Scientist: What is the target, and where does the binder sit on it?

Colleague: It is SecB, a protein-export chaperone from Gammaproteobacteria. The binder, a nanobody, is modelled against an exposed strand and the neighbouring helices.

Scientist: The target sequence is: MTDQQDVNPEAAGAEAQQQPQFSIQKIYVKDISFEAPNLPEMFNIEYKPEVKMEMNSKSRKVADDIYEVVLSITLSAEVSEKTAFLVEVQQAGLFLIKNFNEQQTHQLLGAAAPESLYPYVRETIASLIGRTGFPAIQLTPVNFMGLYMEKMAQLQQQQAGAENSGSETVQ

The starting nanobody is: QLQLVESGGGLVQAGGSLRLSCTASGSTNIMGWFRQGPGKEREFVAYIAVTDPATYYADSVKGRFTISRDNAKNTLYLQMNSLKSEDTAVYYCAALESLFDRDLVWGKGTRVTVSS

Computed backbone of the complex, before any changes:
Amino acid sequence: MTDQQDVNPEAAGAEAQQQPQFSIQKIYVKDISFEAPNLPEMFNIEYKPEVKMEMNSKSRKVADDIYEVVLSITLSAEVSEKTAFLVEVQQAGLFLIKNFNEQQTHQLLGAAAPESLYPYVRETIASLIGRTGFPAIQLTPVNFMGLYMEKMAQLQQQQAGAENSGSETVQ
Amino acid sequence: QLQLVESGGGLVQAGGSLRLSCTASGSTNIMGWFRQGPGKEREFVAYIAVTDPATYYADSVKGRFTISRDNAKNTLYLQMNSLKSEDTAVYYCAALESLFDRDLVWGKGTRVTVSS
Repeated sequence: MTDQQDVNPEAAGAEAQQQPQFSIQKIYVKDISFEAPNLPEMFNIEYKPEVKMEMNSKSRKVADDIYEVVLSITLSAEVSEKTAFLVEVQQAGLFLIKNFNEQQTHQLLGAAAPESLYPYVRETIASLIGRTGFPAIQLTPVNFMGLYMEKMAQLQQQQAGAENSGSETVQ
Repeated sequence: QLQLVESGGGLVQAGGSLRLSCTASGSTNIMGWFRQGPGKEREFVAYIAVTDPATYYADSVKGRFTISRDNAKNTLYLQMNSLKSEDTAVYYCAALESLFDRDLVWGKGTRVTVSS
């Protein structure tokens, strides 16, 4: 019995030592802010909030093969034109990304890294809102790879700019 | 709101070169160039990822155009070499602050005319 099959000779030594590596080195919060400016008066209003979520991700190379990714999520709730709460979490991580090409690295930074950070943001936001006397809110799962692939396709196919290119109108 | 200001367009002879610039007022995740020729739809030219600069080019410009960025100036460049009459267009800078944003932010455009 042999472990060696159709071995690629040029790959045997160097590629075994050049394996792609993607791993979390640290996870940390850079900023948390919370406001509930209309308490306690808001407790006298029927609680039917309109909730909006905004998401932003920034990355930077901080050392050889080491990247910081910051996932920022802002959640705001309004009731009858008044702010019930506003919360922002900046969740960060240090990621080792080694032996990937540039396009693969961009995908890891744009999808895999935010995906790794999102559960921490979900827990932090739920905990903060739960401390307000209002019902807790659980953020729904996000398909980060799906969002990434859709955005990259849109950029190369100009889908975001279609409205500016013409007036092909049908009544 | 993120603002993009293009410059560098003009009239150039076929075979010549021109460099476009675009300065962004805030942070971006991706920046790129699109163009719209006379009577044509807007088309992708090139984009660059900001953090680890992966570049992407339309087939029609590969080998002739180079996209790059100056991090300190928050400025995007498009170096256009070996220009052809088919490259005549309004060139638009576009950017995303985050990959999660629904819409691109667009500049006002800069006109490039390639004379034969």

How should I read the results?

Colleague: The structures are predictions, and every outcome is inferred from them, with nothing measured. Numbering runs sequentially along each chain, without an antibody scheme. Each variant is built on and compared with the template, the best design so far.

Scientist: What does mutating the binder's Phe100 to Tyr do?

Colleague: It is expected to hurt. Phe100 lies between the target's strand, at Met55 to Ser57, and its Pro114, Phe144 and Leu147. With the added hydroxyl, this variant has no reliable placement, so its contacts cannot tell us why.

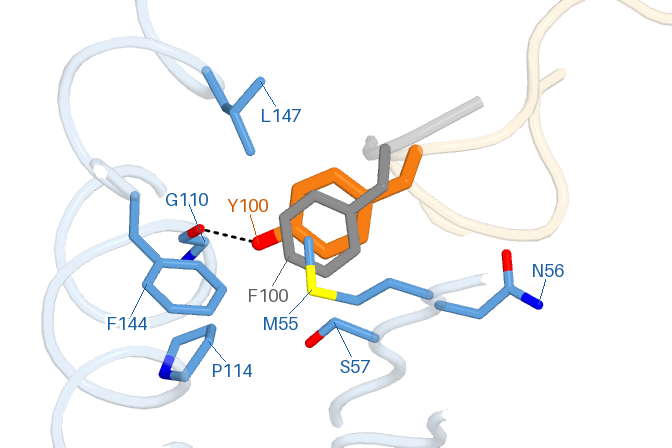
Phe100 (gray) to Tyr (orange), with target residues in blue, including Met55, Phe144 and Leu147. Here and below, any dashes link polar atoms that lie close in one sampled model; the text counts only contacts that most of the models share.

Scientist: And Ser98 to Tyr together with Arg102 to Lys?

Colleague: The pair is expected to make little difference. Tyr98 still rests against target Asn56 but loses serine's hydrogen bond to the Ser57 backbone, and Lys102 loses a backbone hydrogen bond to target Lys151. New contacts elsewhere, such as binder Glu43 with target Gln158, may compensate. The template stays.

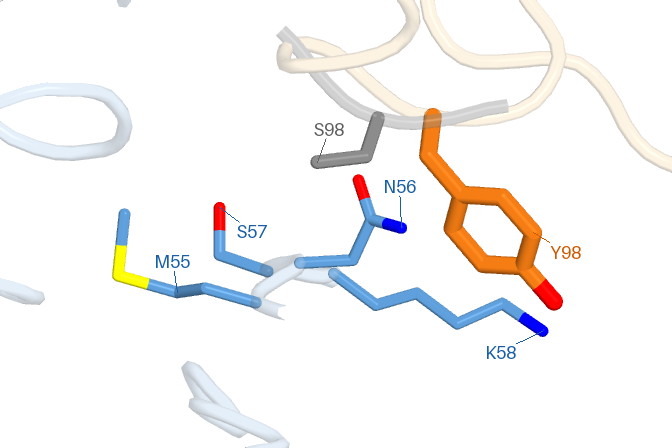
Ser98 to Tyr, beside target Met55 through Lys58.

Scientist: What about Pro53 to Gly?

Colleague: That is expected to hurt badly. Pro53 only grazes target Glu102, yet the variant cannot be placed with confidence. Glycine may loosen a loop that this template needs held steady, but the contacts offer no explanation.

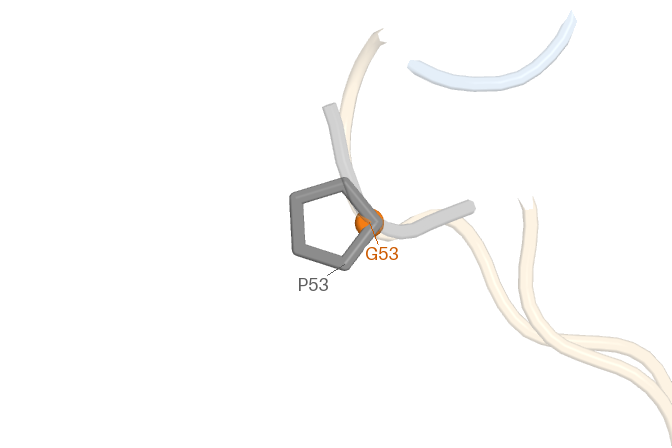
Pro53 to Gly, laid onto the template's pose, with no target residue near enough to draw.

Scientist: Suppose Pro53 to Glu comes with Ser98 to Arg?

Colleague: Together they are expected to hurt greatly. The template's Ser98 touches target Asn56 and bonds to the Ser57 backbone, while the variant has no dependable pose. This pair alone cannot separate the two effects.

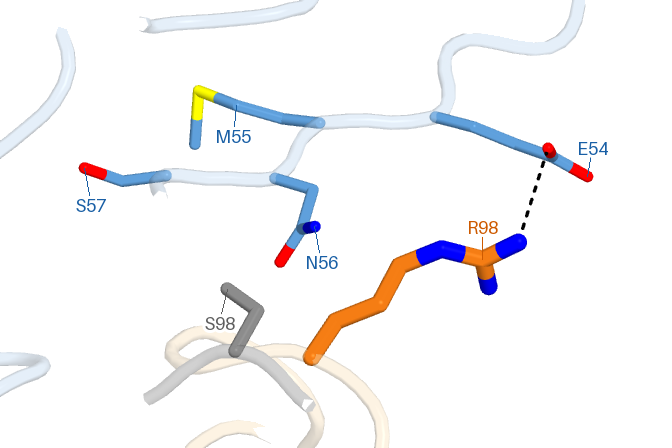
Ser98 to Arg, beside target Glu54 through Ser57.

Scientist: And Ser98 to Arg by itself?

Colleague: Alone, it is also expected to hurt greatly, again leaving the pose uncertain. Tyrosine gave up the same serine's hydrogen bond in a variant that held level, so arginine's charge or reach is the likelier problem.

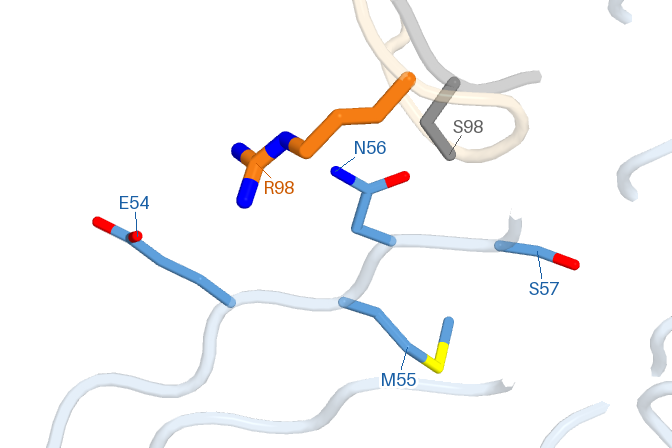
Ser98 to Arg, laid onto the template's pose near target Glu54 through Ser57.

Scientist: How does Asn29 to Glu fare?

Colleague: It is expected to help a great deal, and this variant becomes the template. Asn29 only brushes target Ser57 and His106, whereas Glu29 lies against Lys58 and hydrogen-bonds to the Ser59 backbone. The longer side chain probably anchors the binder to the strand, with its negative charge suiting the nearby lysine.

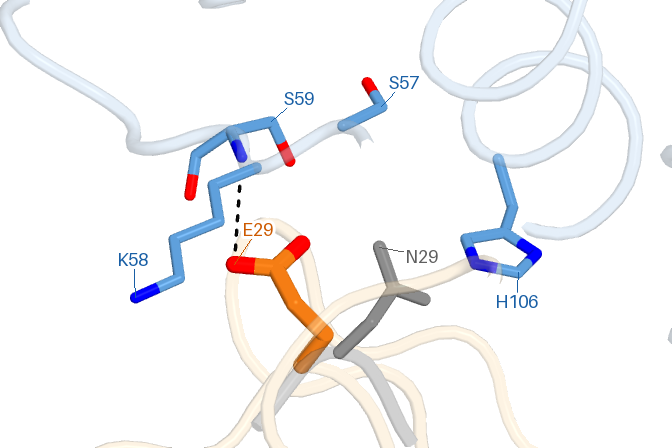
Asn29 to Glu, with target Ser57, Lys58, Ser59 and His106.

Scientist: What happens with Leu99 to Ile?

Colleague: This mutation is expected to hurt. Leu99 pairs backbone to backbone with target Ser57 and touches Gly110. Ile99 instead meets the target's helix at Tyr148, Lys151 and Met152. Branching nearer the backbone may disturb the strand pairing, and the helix contacts apparently do not repay that loss.

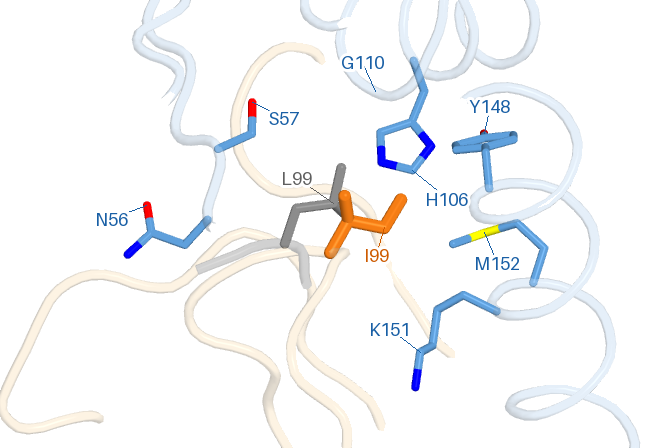
Leu99 to Ile, with target residues including Ser57, Gly110, Tyr148 and Met152.

Scientist: And Glu29 to Ser?

Colleague: It is expected to hurt severely, and no convincing pose remains. Serine is short and uncharged, so it probably cannot reproduce glutamate's hold on target Lys58 and Ser59. That also fits the poorer showing of asparagine.

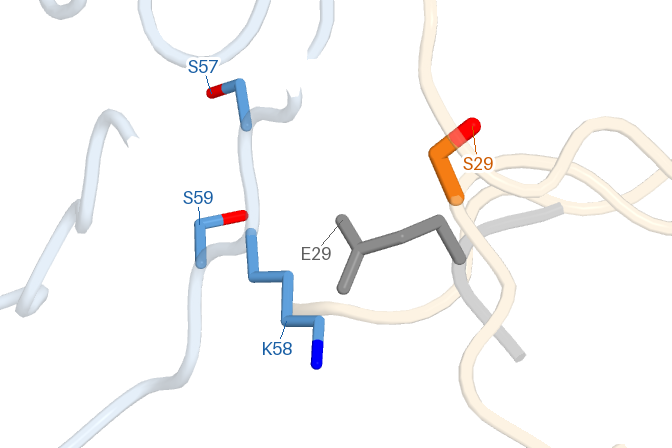
Glu29 to Ser, beside target Ser57, Lys58 and Ser59.

Scientist: What about Leu96 to Trp?

Colleague: Tryptophan is expected to hurt a lot. Leu96 touches target Lys151, and Trp96 keeps that contact while adding Leu155. The contacts do not account for the drop, though the bulky ring might strain the binder's loop.

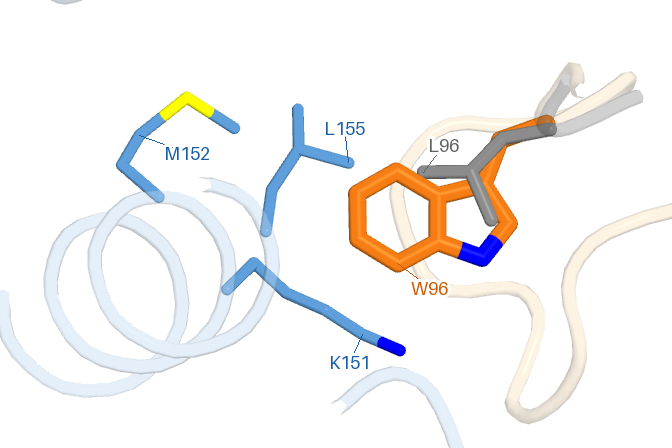
Leu96 to Trp, with target Lys151, Met152 and Leu155.

Scientist: How does Asp52 to Trp compare?

Colleague: It is expected to hurt badly. Asp52 hydrogen-bonds to target Tyr67 and sits against Thr105, whereas the variant finds no trustworthy placement. A large aromatic ring presumably fits poorly where a small carboxylate accepts a hydrogen bond.

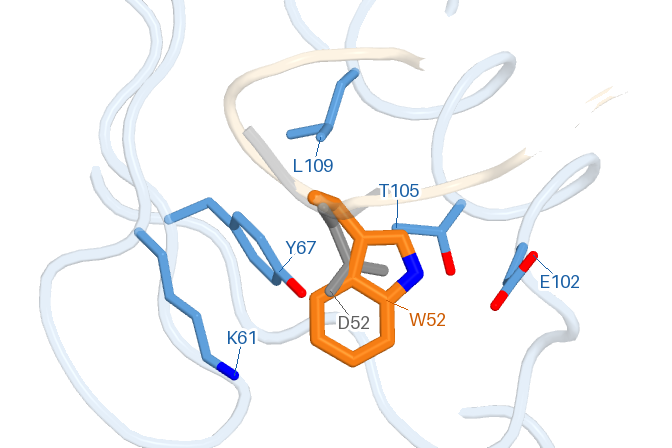
Asp52 to Trp, with target residues including Tyr67, Thr105 and Leu109.

Scientist: And Leu104 to Asp?

Colleague: That is expected to hurt. Leu104 rests on target Leu155, which Asp104 hardly reaches. Replacing a hydrophobic partner with a shorter, charged one probably leaves this part of the helix poorly covered.

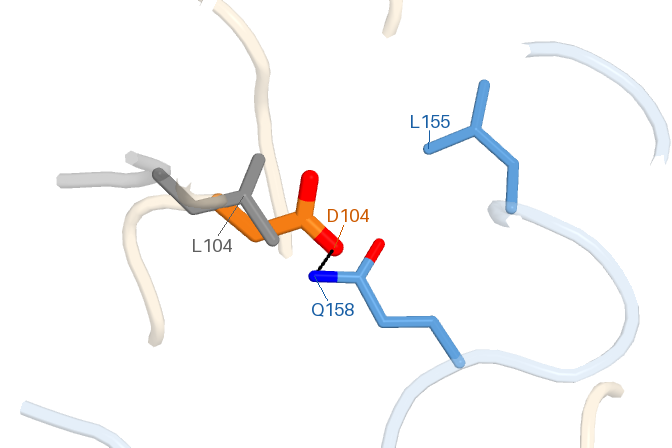
Leu104 to Asp, near target Leu155 and Gln158.

Scientist: What does Thr51 to Tyr do?

Colleague: It is expected to hurt greatly. Thr51 hydrogen-bonds to both the backbone and side chain of target Ser59, nestling against Arg60, Lys61 and Tyr67. Tyr51 merely skims Ser59 and Lys61. Both side chains carry a hydroxyl, but tyrosine's likely sits too far out to make the same bonds.

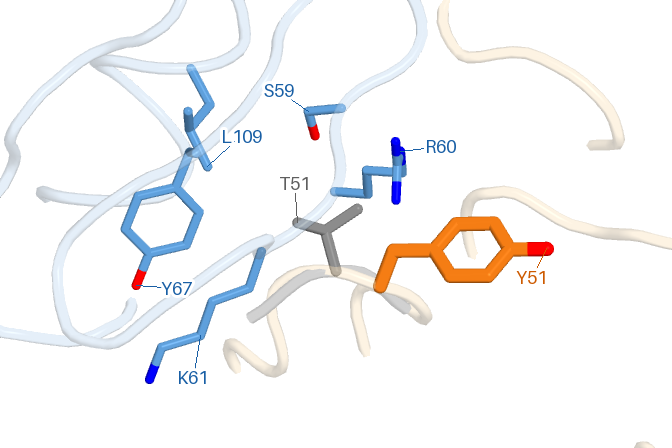
Thr51 to Tyr, with target residues including Ser59, Arg60, Lys61 and Tyr67.

Scientist: What about Phe100 to Tyr on the current template?

Colleague: Here it is expected to help, and it is carried forward. Tyr100 keeps phenylalanine's contacts with target Asn56, Ser57 and Leu147, adds Tyr148 and Lys151, and hydrogen-bonds to the Gly110 backbone. The earlier Tyr100 variant differed only in having Asn29, so Glu29 may steady the pose enough for the hydroxyl to find a partner.

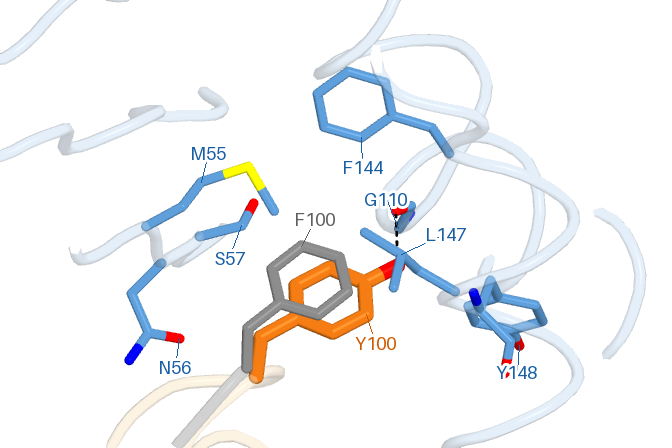
Phe100 to Tyr, with target residues including Asn56, Gly110, Leu147 and Tyr148.

Scientist: And Pro53 to Gly together with Ser98 to Gly?

Colleague: The combination is expected to help and becomes the template. Position 53 still only grazes target Glu102, while Gly98 makes lighter contact than serine with target Asn56 and Lys58. These contacts do not explain the gain, and neither mutation can take sole credit. Gly53 alone fared badly in the starting design, so flexibility may pay only once the loops are better anchored, or alongside Gly98.

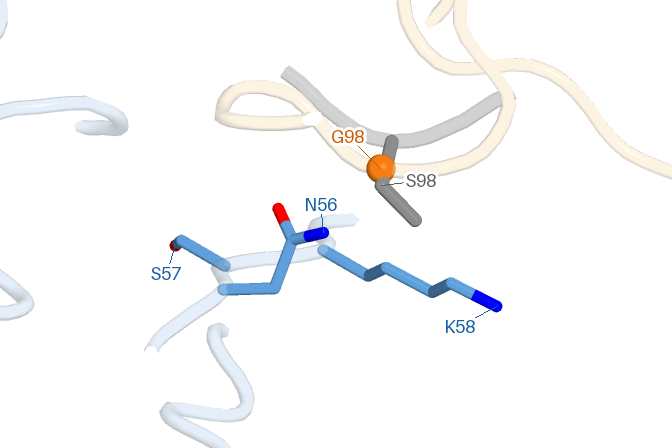
Ser98 to Gly, beside target Asn56, Ser57 and Lys58.

Scientist: How about Leu96 to Phe with Leu99 to Lys?

Colleague: They are expected to hurt severely. In the template, Leu96 touches target Leu155, while Leu99 bonds through its backbone to target Asn56 and Ser57 and contacts Gly110 and Tyr148. The variant has no reliable pose. Ring bulk at 96, a partly buried charge at 99, or both could be responsible.

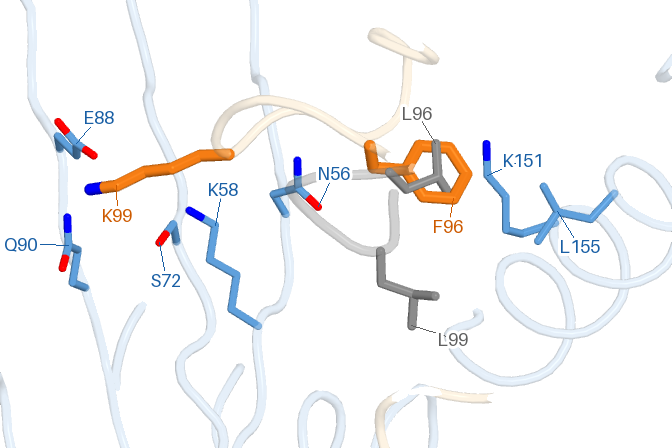
Leu96 to Phe and Leu99 to Lys, laid onto the template's pose, with target residues including Asn56, Lys58, Lys151 and Leu155.

Scientist: Which design ranks highest overall?

Colleague: The one carrying Asn29 to Glu, Pro53 to Gly, Ser98 to Gly and Phe100 to Tyr. It ranks far above the start, and its interface is predicted with confidence.

Its sequence is: QLQLVESGGGLVQAGGSLRLSCTASGSTEIMGWFRQGPGKEREFVAYIAVTDGATYYADSVKGRFTISRDNAKNTLYLQMNSLKSEDTAVYYCAALEGLYDRDLVWGKGTRVTVSS

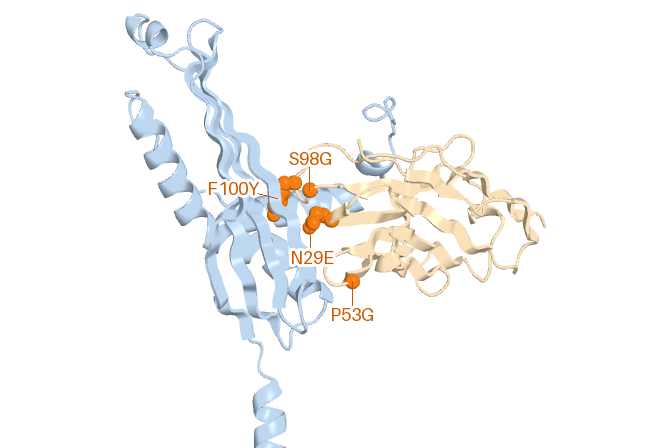
The whole final complex, with the target pale blue, the binder pale orange and side chains that differ from the start as orange spheres.

Scientist: So what does this target want from a binder?

Colleague: The predictions favor hydrogen bonds along the target's strand from Asn56 to Ser59. On the binder, that means a long acidic side chain at 29, a compact hydroxyl-bearing one at 51, and leucine at 99, whose backbone pairs with the strand. With Glu29 present, tyrosine at 100 bridges the strand and helices.

Against target Leu155, they favor leucines at binder positions 96 and 104. A small aspartate suits 52, and glycines at 53 and 98 are favored as a pair alongside Glu29 and Tyr100. Binder Tyr47 and Tyr56 also contact the helices, though no variant tests them.

The predictions argue against large rings at 51, 52 or 96, short neutral side chains at 29, arginine at 98, isoleucine at 99 and aspartate at 104. Lysine at 99 is suspect too, but appears only in a pair.